# Fitting a nanobody to the helices and strands of a putative Se/S carrier protein

A surface that mixes hydrophobic side chains with lysines and glutamates poses a double problem: a binder must cover the nonpolar groups without stranding the nearby charges away from water. The site considered here, on a putative Se/S carrier protein-like domain-containing protein from Bacillota, was such a surface. The structures and binding effects described below were all predicted by computation, not measured.

Target sequence: MDESNIEKQKDFYILFHNYTEGLKLEALLKQNKIKYVISPTPRKLSSFCGMSIKYQKKDEERIAVLVKEHDIKIEGFFGI

Starting nanobody (VHH): AVQLQASGGGFVQPGGSLRLSCAASGFVFDYFVMGWFRQAPGKEREFVSYITSAGDNTYYADSVKGRFTISRDNSKNTVYLQMNSLRAEDTATYYCAKSFAIDDLRRPEEYDYWGQGTQVTVSS

Modelled complex:
Amino acid sequence: MDESNIEKQKDFYILFHNYTEGLKLEALLKQNKIKYVISPTPRKLSSFCGMSIKYQKKDEERIAVLVKEHDIKIEGFFGI
Amino acid sequence: AVQLQASGGGFVQPGGSLRLSCAASGFVFDYFVMGWFRQAPGKEREFVSYITSAGDNTYYADSVKGRFTISRDNSKNTVYLQMNSLRAEDTATYYCAKSFAIDDLRRPEEYDYWGQGTQVTVSS
Repeated sequence: MDESNIEKQKDFYILFHNYTEGLKLEALLKQNKIKYVISPTPRKLSSFCGMSIKYQKKDEERIAVLVKEHDIKIEGFFGI
Repeated sequence: AVQLQASGGGFVQPGGSLRLSCAASGFVFDYFVMGWFRQAPGKEREFVSYITSAGDNTYYADSVKGRFTISRDNSKNTVYLQMNSLRAEDTATYYCAKSFAIDDLRRPEEYDYWGQGTQVTVSS
């Protein structure tokens, strides 16, 4: 039900070192029709950019493969 | 499928050394924190160490700090635990684990996949 969905929550973020890599990642996700949200970097996560990409956990491995294949520089995948 | 294969355990005398290895497959190893935990019979699984995805930061339980060194080689998809100055209290099954979350990486609940473990026995 609605309350149980709230209680299970981790949110998942991709952090990137600079804005250029973030733009490449966004373009790649759009091209591959992967759902994402541009999000301010959560306070717990340090970042030079201040912005991050929020994604769905089910897509994580698919995104990780794409990022590595296209040599997009990210700091990693973070659940909080 | 995610697989974590721990190895390198064995029998050693107090003061001895062992190096554990954990070979990973089925995920992009480079992007995840890896941890080591241990469990002695009749005890809860205990945090030992973790290492960040790039290998640039390492953290240790107080009980092993100064004696154990965690490292990783992302080109080989492998995380290591160098264990020096071993004591009887270090006897346990050692498990490597892949992170799921980073709220408190000392907690087993932050890890979603676990290796089968490798036995370390420290005895005179």

Residues were numbered sequentially along each chain, not by an antibody convention. Each variant was built on, and compared with, the best design up to that point, called the incumbent.

## CDR3 and the target surface around K10, K57 and E60

Once D112→E was introduced into CDR3, the binder was predicted to hold the target far more tightly. The aspartate had only grazed target K57, whereas glutamate, one methylene longer, formed a salt bridge with it. Binder K98 also gained a salt bridge with target E60. These pairings apparently outweighed the cost of placing the new carboxylate near the like charge of E60, and the variant became the incumbent.

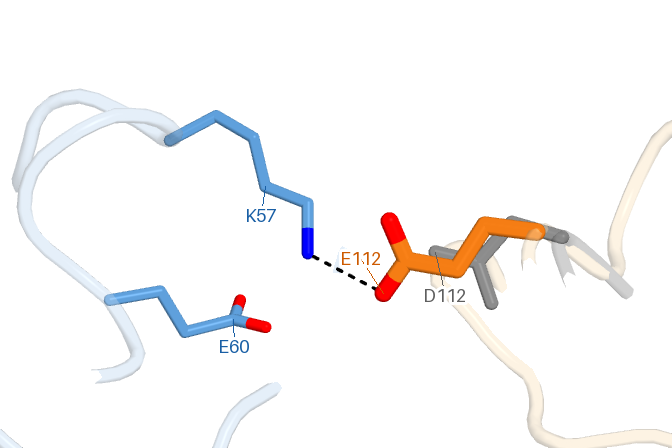
D112→E beside target K57 and E60, with the old side chain in gray, the new one in orange and target residues in blue. These views use one predicted model apiece and draw its polar contacts as dashes; the discussion ignores those that don't recur across predictions.

The computed outcome of F100→H, also in CDR3, was a loss of binding. Phenylalanine had rested against target K10 and F12. Histidine touched target F12, K57, E60, F77 and F78, hydrogen-bonded to E60 and paired its backbone with that of G79, while binder S53 gained a hydrogen bond to the backbone of target E75. However, binder K98 lost its bridge to E60, and binder A101 left K10. The new contacts seemingly did not repay those losses, so F100 stayed.

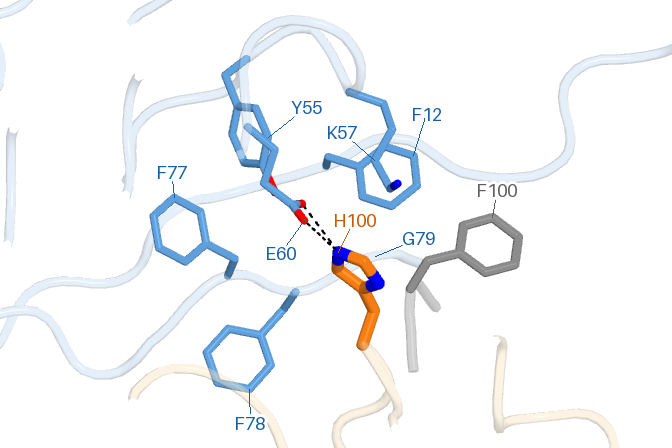
F100→H among target F12, K57, E60, F77, F78 and G79.

As for E112→Y, the binder ended up with far worse predicted binding, and it could not be placed on the target with confidence. Tyrosine removed the charge that had paired with target K57 and put a bulky ring in its place. Taken with the aspartate result, this suggested that the position needed both a negative charge and enough reach to deliver it.

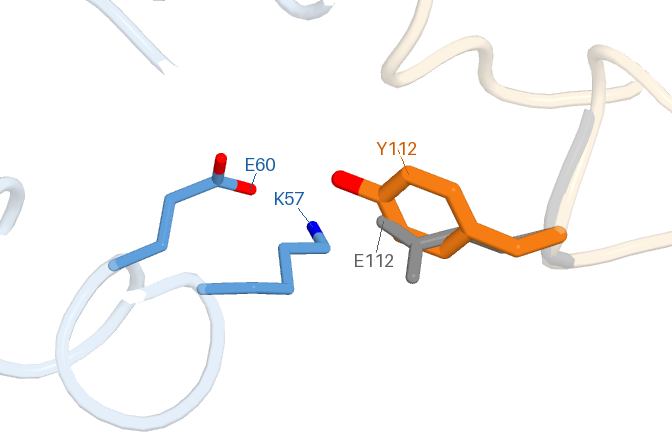
E112→Y laid onto the incumbent's pose, with target K57 and E60.

In silico, the paired CDR3 mutations A101→E and I102→H lowered affinity sharply, leaving no reliable binding geometry. In the incumbent, A101 had leaned on target K10, while I102 lay against target F78 and I80 and shared a backbone hydrogen bond with G79. Glutamate may have been too large despite the nearby lysine, or histidine too polar for its hydrophobic neighbours. The two effects could not be separated, and neither mutation was kept.

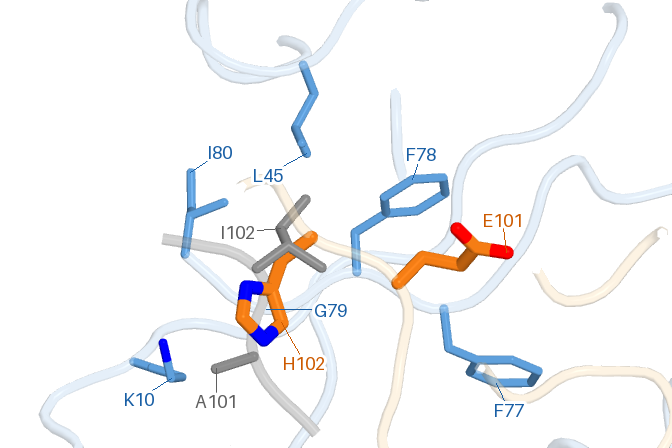
A101→E and I102→H with target K10, L45, F77, F78, G79 and I80.

## CDR1 on the helical face and CDR3 at the loop lysines

F32→Y, in CDR1, was predicted to render the binder far less potent at binding than the incumbent. Like phenylalanine, tyrosine lay against target E60 and F77, and it added a hydrogen bond to E60. Binder V28 also picked up contact with target K68, but the salt bridge from binder K98 to E60 disappeared. The hydroxyl may have displaced the lysine from that carboxylate, trading a charged partner for a neutral one. F32 was retained.

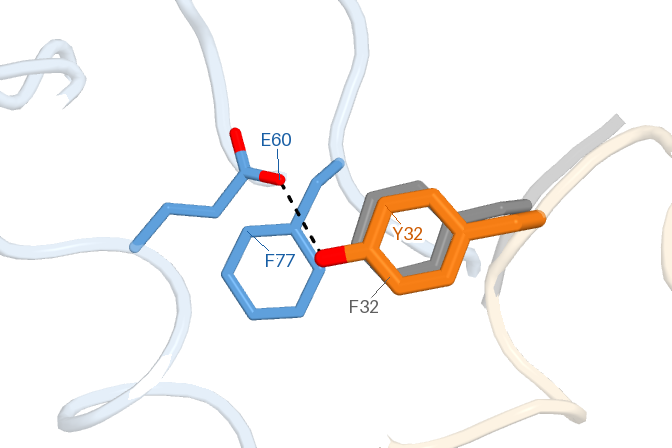
F32→Y next to target E60 and F77.

Grafting D103→W onto the incumbent's CDR3 greatly loosened its modelled grip. Aspartate had formed salt bridges with target K10 and K44, both in loops, while touching I80. With tryptophan, no dependable arrangement of the complex emerged. The indole could not balance the lysines' charge and may also have been too large to fit between them.

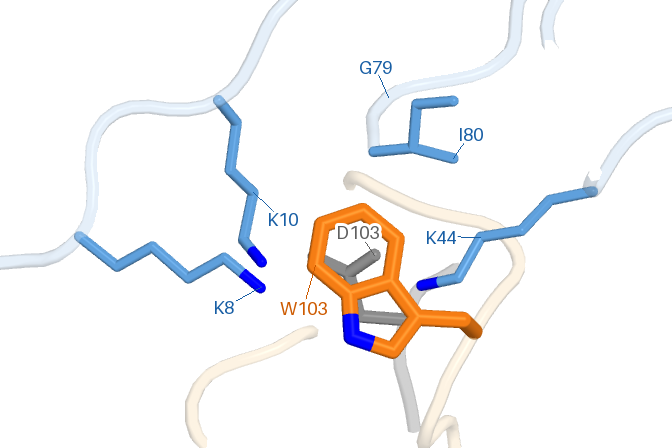
D103→W superimposed on the incumbent's pose, near target K10, K44 and I80.

Once V28→N was made in CDR1, the binder was expected to attach far more loosely, and its position on the target became uncertain. Valine had covered target A64 and V65, a small nonpolar patch on a helix. Asparagine was similar in size, but its amide would probably have had to shed water against side chains that offered no hydrogen bonds in return.

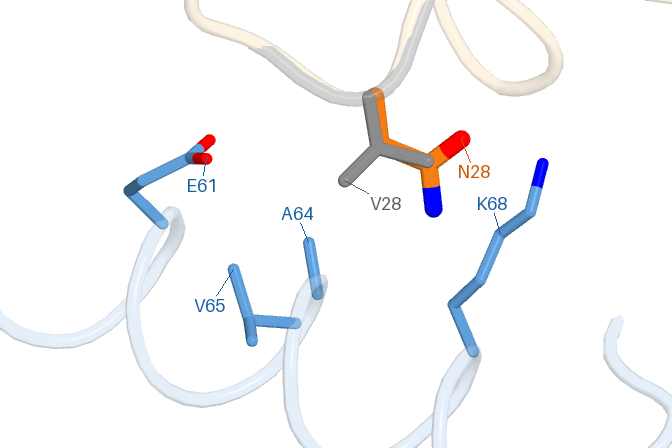
V28→N laid onto the incumbent's pose, with target E61, A64, V65 and K68.

The predicted outcome of D30→N, further along CDR1, was a loss of binding. Aspartate had formed a salt bridge with K68 on the target helix, whereas asparagine kept no lasting contact with the target. Because the two side chains were nearly the same shape, the charge was the likely source of the difference. The incumbent still carried D112→E alone.

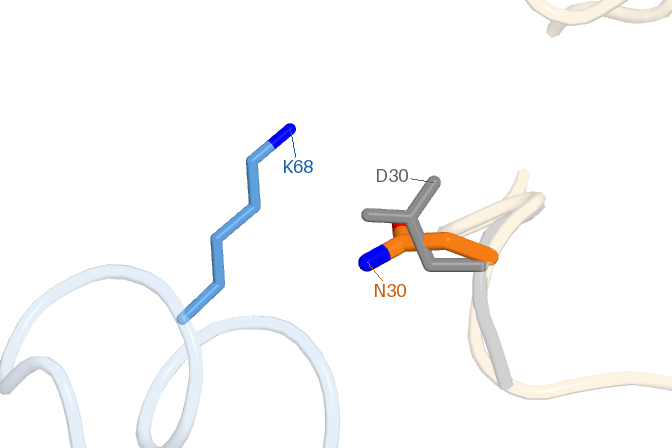
D30→N beside target K68.

## CDR2 beside target E75

As for G55→R in CDR2, the binder ended up with better predicted binding. Glycine had made no persistent contact, but arginine reached E75 on a target strand and formed a salt bridge. Elsewhere, binder S53 hydrogen-bonded to the backbone of E75, binder Y31 paired its backbone with that of target F77, and binder V28 met target K68. The added ion pair may have helped seat the neighbouring loops along the strand. This variant became the incumbent.

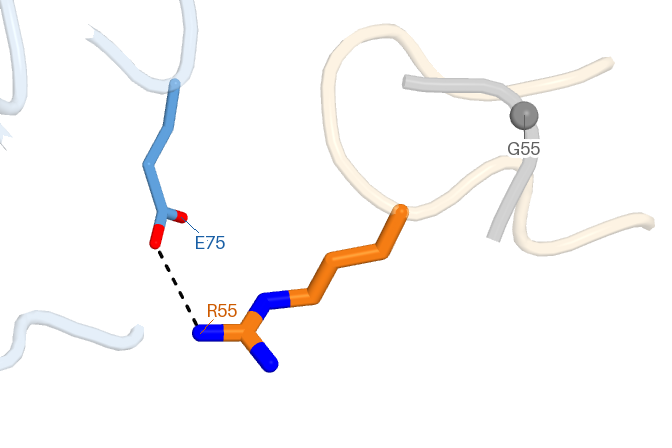
G55→R and target E75, with the earlier binder laid onto the variant's pose.

## CDR3 and CDR1 along the target's C-terminal strand

In silico, D103→L in CDR3 lowered affinity. Leucine still touched target K44 and I80, but it gave up aspartate's salt bridges with K10 and K44, along with a backbone hydrogen bond to K44. Unlike tryptophan, it allowed a defined complex, perhaps because it was smaller. Both replacements pointed to a need for negative charge that nonpolar contact could not meet.

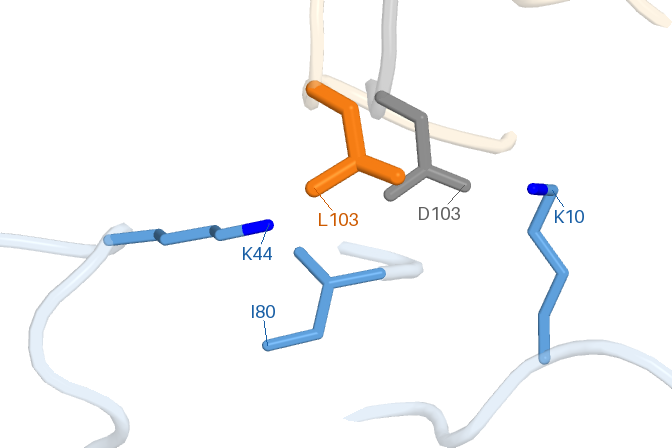
D103→L with target K10, K44 and I80.

A101→T, in the same loop, was predicted to render the binder far less potent at binding. Threonine preserved alanine's contact with target K10 and added one with G79. Nearby, however, binder K98 lost its bridge to target E60, and binder D103 lost both its backbone hydrogen bond to target K44 and its contact with I80. The branched side chain plausibly pushed the loop out of position, and it was not kept.

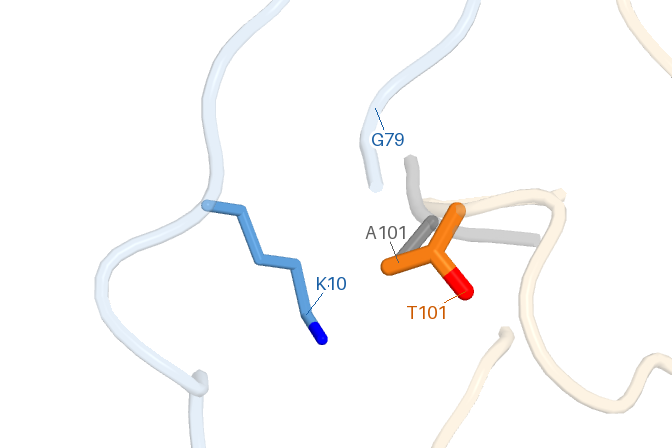
A101→T beside target K10 and G79.

Grafting Y31→L onto the incumbent's CDR1 severely weakened its computed grip. Tyrosine had spanned target A64, V67 and K68 on the helix, I74 in a loop and F77 on the strand, where it also made a backbone hydrogen bond. The leucine variant had no trustworthy placement. Hydrophobicity alone appeared insufficient, and the broad aromatic side chain was probably needed to reach from helix to strand.

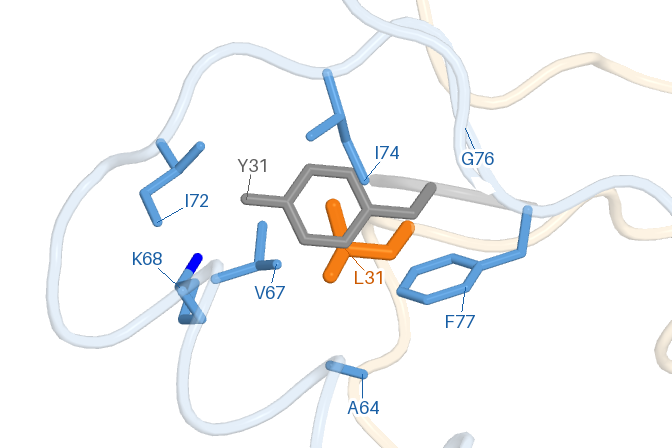
Y31→L among target A64, V67, K68, I74 and F77.

Once F100→D was placed in CDR3, the binder was predicted to hold the target far more loosely. Aspartate formed salt bridges with target K10 and K57 and kept the backbone bond to G79, but it abandoned F12 and sat near the like charge of E60. Also lost were the backbone bond from binder Y31 to target F77, the bridge from binder K98 to E60, and the contact of binder A101 with K10. As with histidine, new polar interactions seemed a poor exchange for the phenyl ring and the arrangement around it.

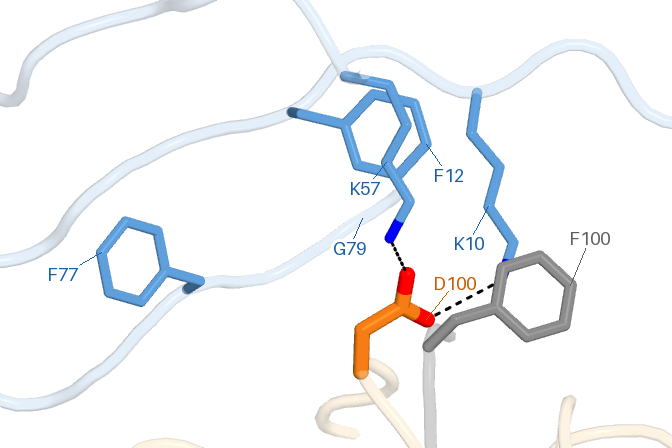
F100→D with target K10, F12, K57, F77 and G79.

## CDR2 and CDR3 near F78, and CDR1 on the helix

The modelled outcome of S53→P in CDR2, together with A101→G in CDR3, was a gain in binding. Serine's hydrogen bond to the backbone of target E75 gave way to contact between the proline ring and target F78. Where alanine had rested on target K10, glycine only brushed K10 and G79, and binder D103 lost its backbone hydrogen bond to target K44. Proline may have stiffened CDR2 while adding nonpolar contact, and glycine may have eased the fit of CDR3, but neither could be credited alone. Both passed into the new incumbent.

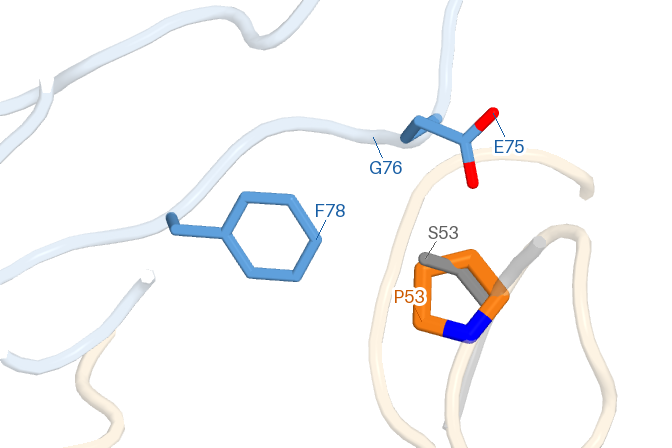
S53→P with target E75, G76 and F78.

As for V28→L in CDR1, the binder ended up with far worse predicted binding. Leucine still covered target A64 and V65, but it lacked valine's contact with K68 and its backbone hydrogen bond to E61. Binder Y31 also lost touch with A64. Whereas asparagine had changed the polarity at this position, leucine changed the shape, and its extra length may have held CDR1 away from the helix.

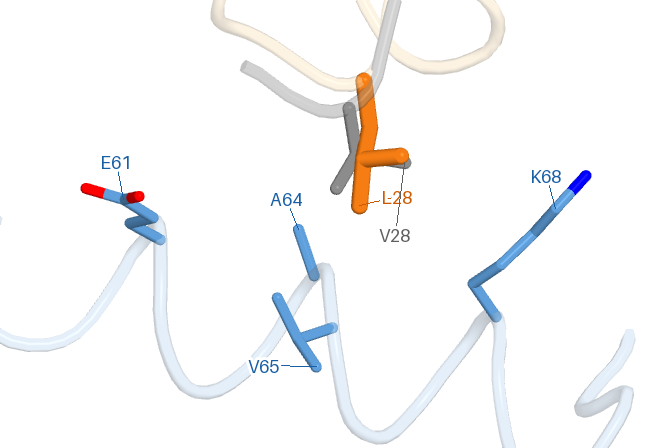
V28→L beside target E61, A64, V65 and K68.

In silico, P53→A in CDR2 lowered affinity greatly. Alanine lost proline's contact with target F78 and only skimmed E75. Lacking both the proline ring and the serine hydroxyl, it apparently had little to offer the strand. The comparison supported a role for proline in the incumbent, though it did not show how much of the earlier gain had come from G101. P53 stayed.

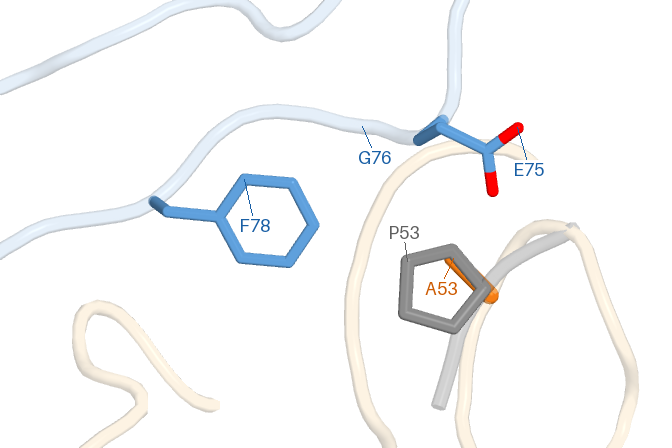
P53→A with target E75, G76 and F78.

## The whole interface

The best design overall carried S53→P, G55→R, A101→G and D112→E. It was predicted to bind far better than the starting nanobody, and its interface was modelled with confidence.

Final sequence: AVQLQASGGGFVQPGGSLRLSCAASGFVFDYFVMGWFRQAPGKEREFVSYITPARDNTYYADSVKGRFTISRDNSKNTVYLQMNSLRAEDTATYYCAKSFGIDDLRRPEEYEYWGQGTQVTVSS

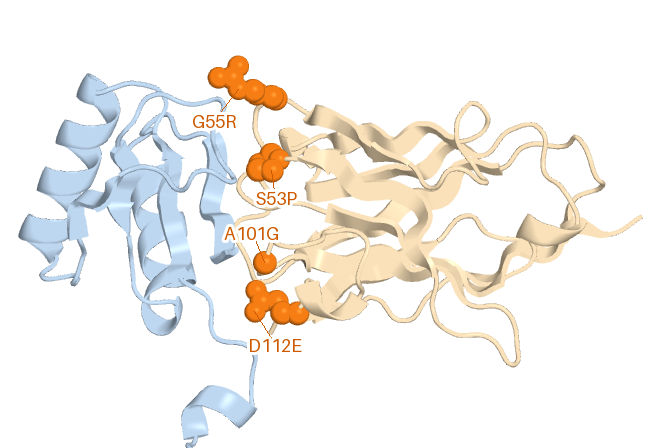
The whole final complex, with the target in pale blue, the binder in pale orange and the side chains that differ from the start as orange spheres.

The predictions favored closely fitted nonpolar contacts. In CDR1, this meant a compact valine at 28 against the target helix, a broad aromatic residue at 31 between helix and strand, and a phenyl ring without a hydroxyl at 32. Proline at binder position 53 suited target F78, and phenylalanine at 100 suited target K10 and F12. Binder position 101 did best when very small. Binder I102 lay against target L45, F78 and I80 and, like F100, bonded to the backbone of G79, although it was never varied alone.

Around these contacts, the predictions favored complementary charges of the right reach: binder D30 for target K68, R55 for target E75, D103 for target K10 and K44, and E112 for target K57. They disfavored removing those acidic groups, making position 28 or 100 polar, and adding bulk at 28 or 101. They also argued against adding a local contact at the expense of the salt bridge between binder K98 and target E60, since every variant modelled as losing that bridge was predicted to bind worse.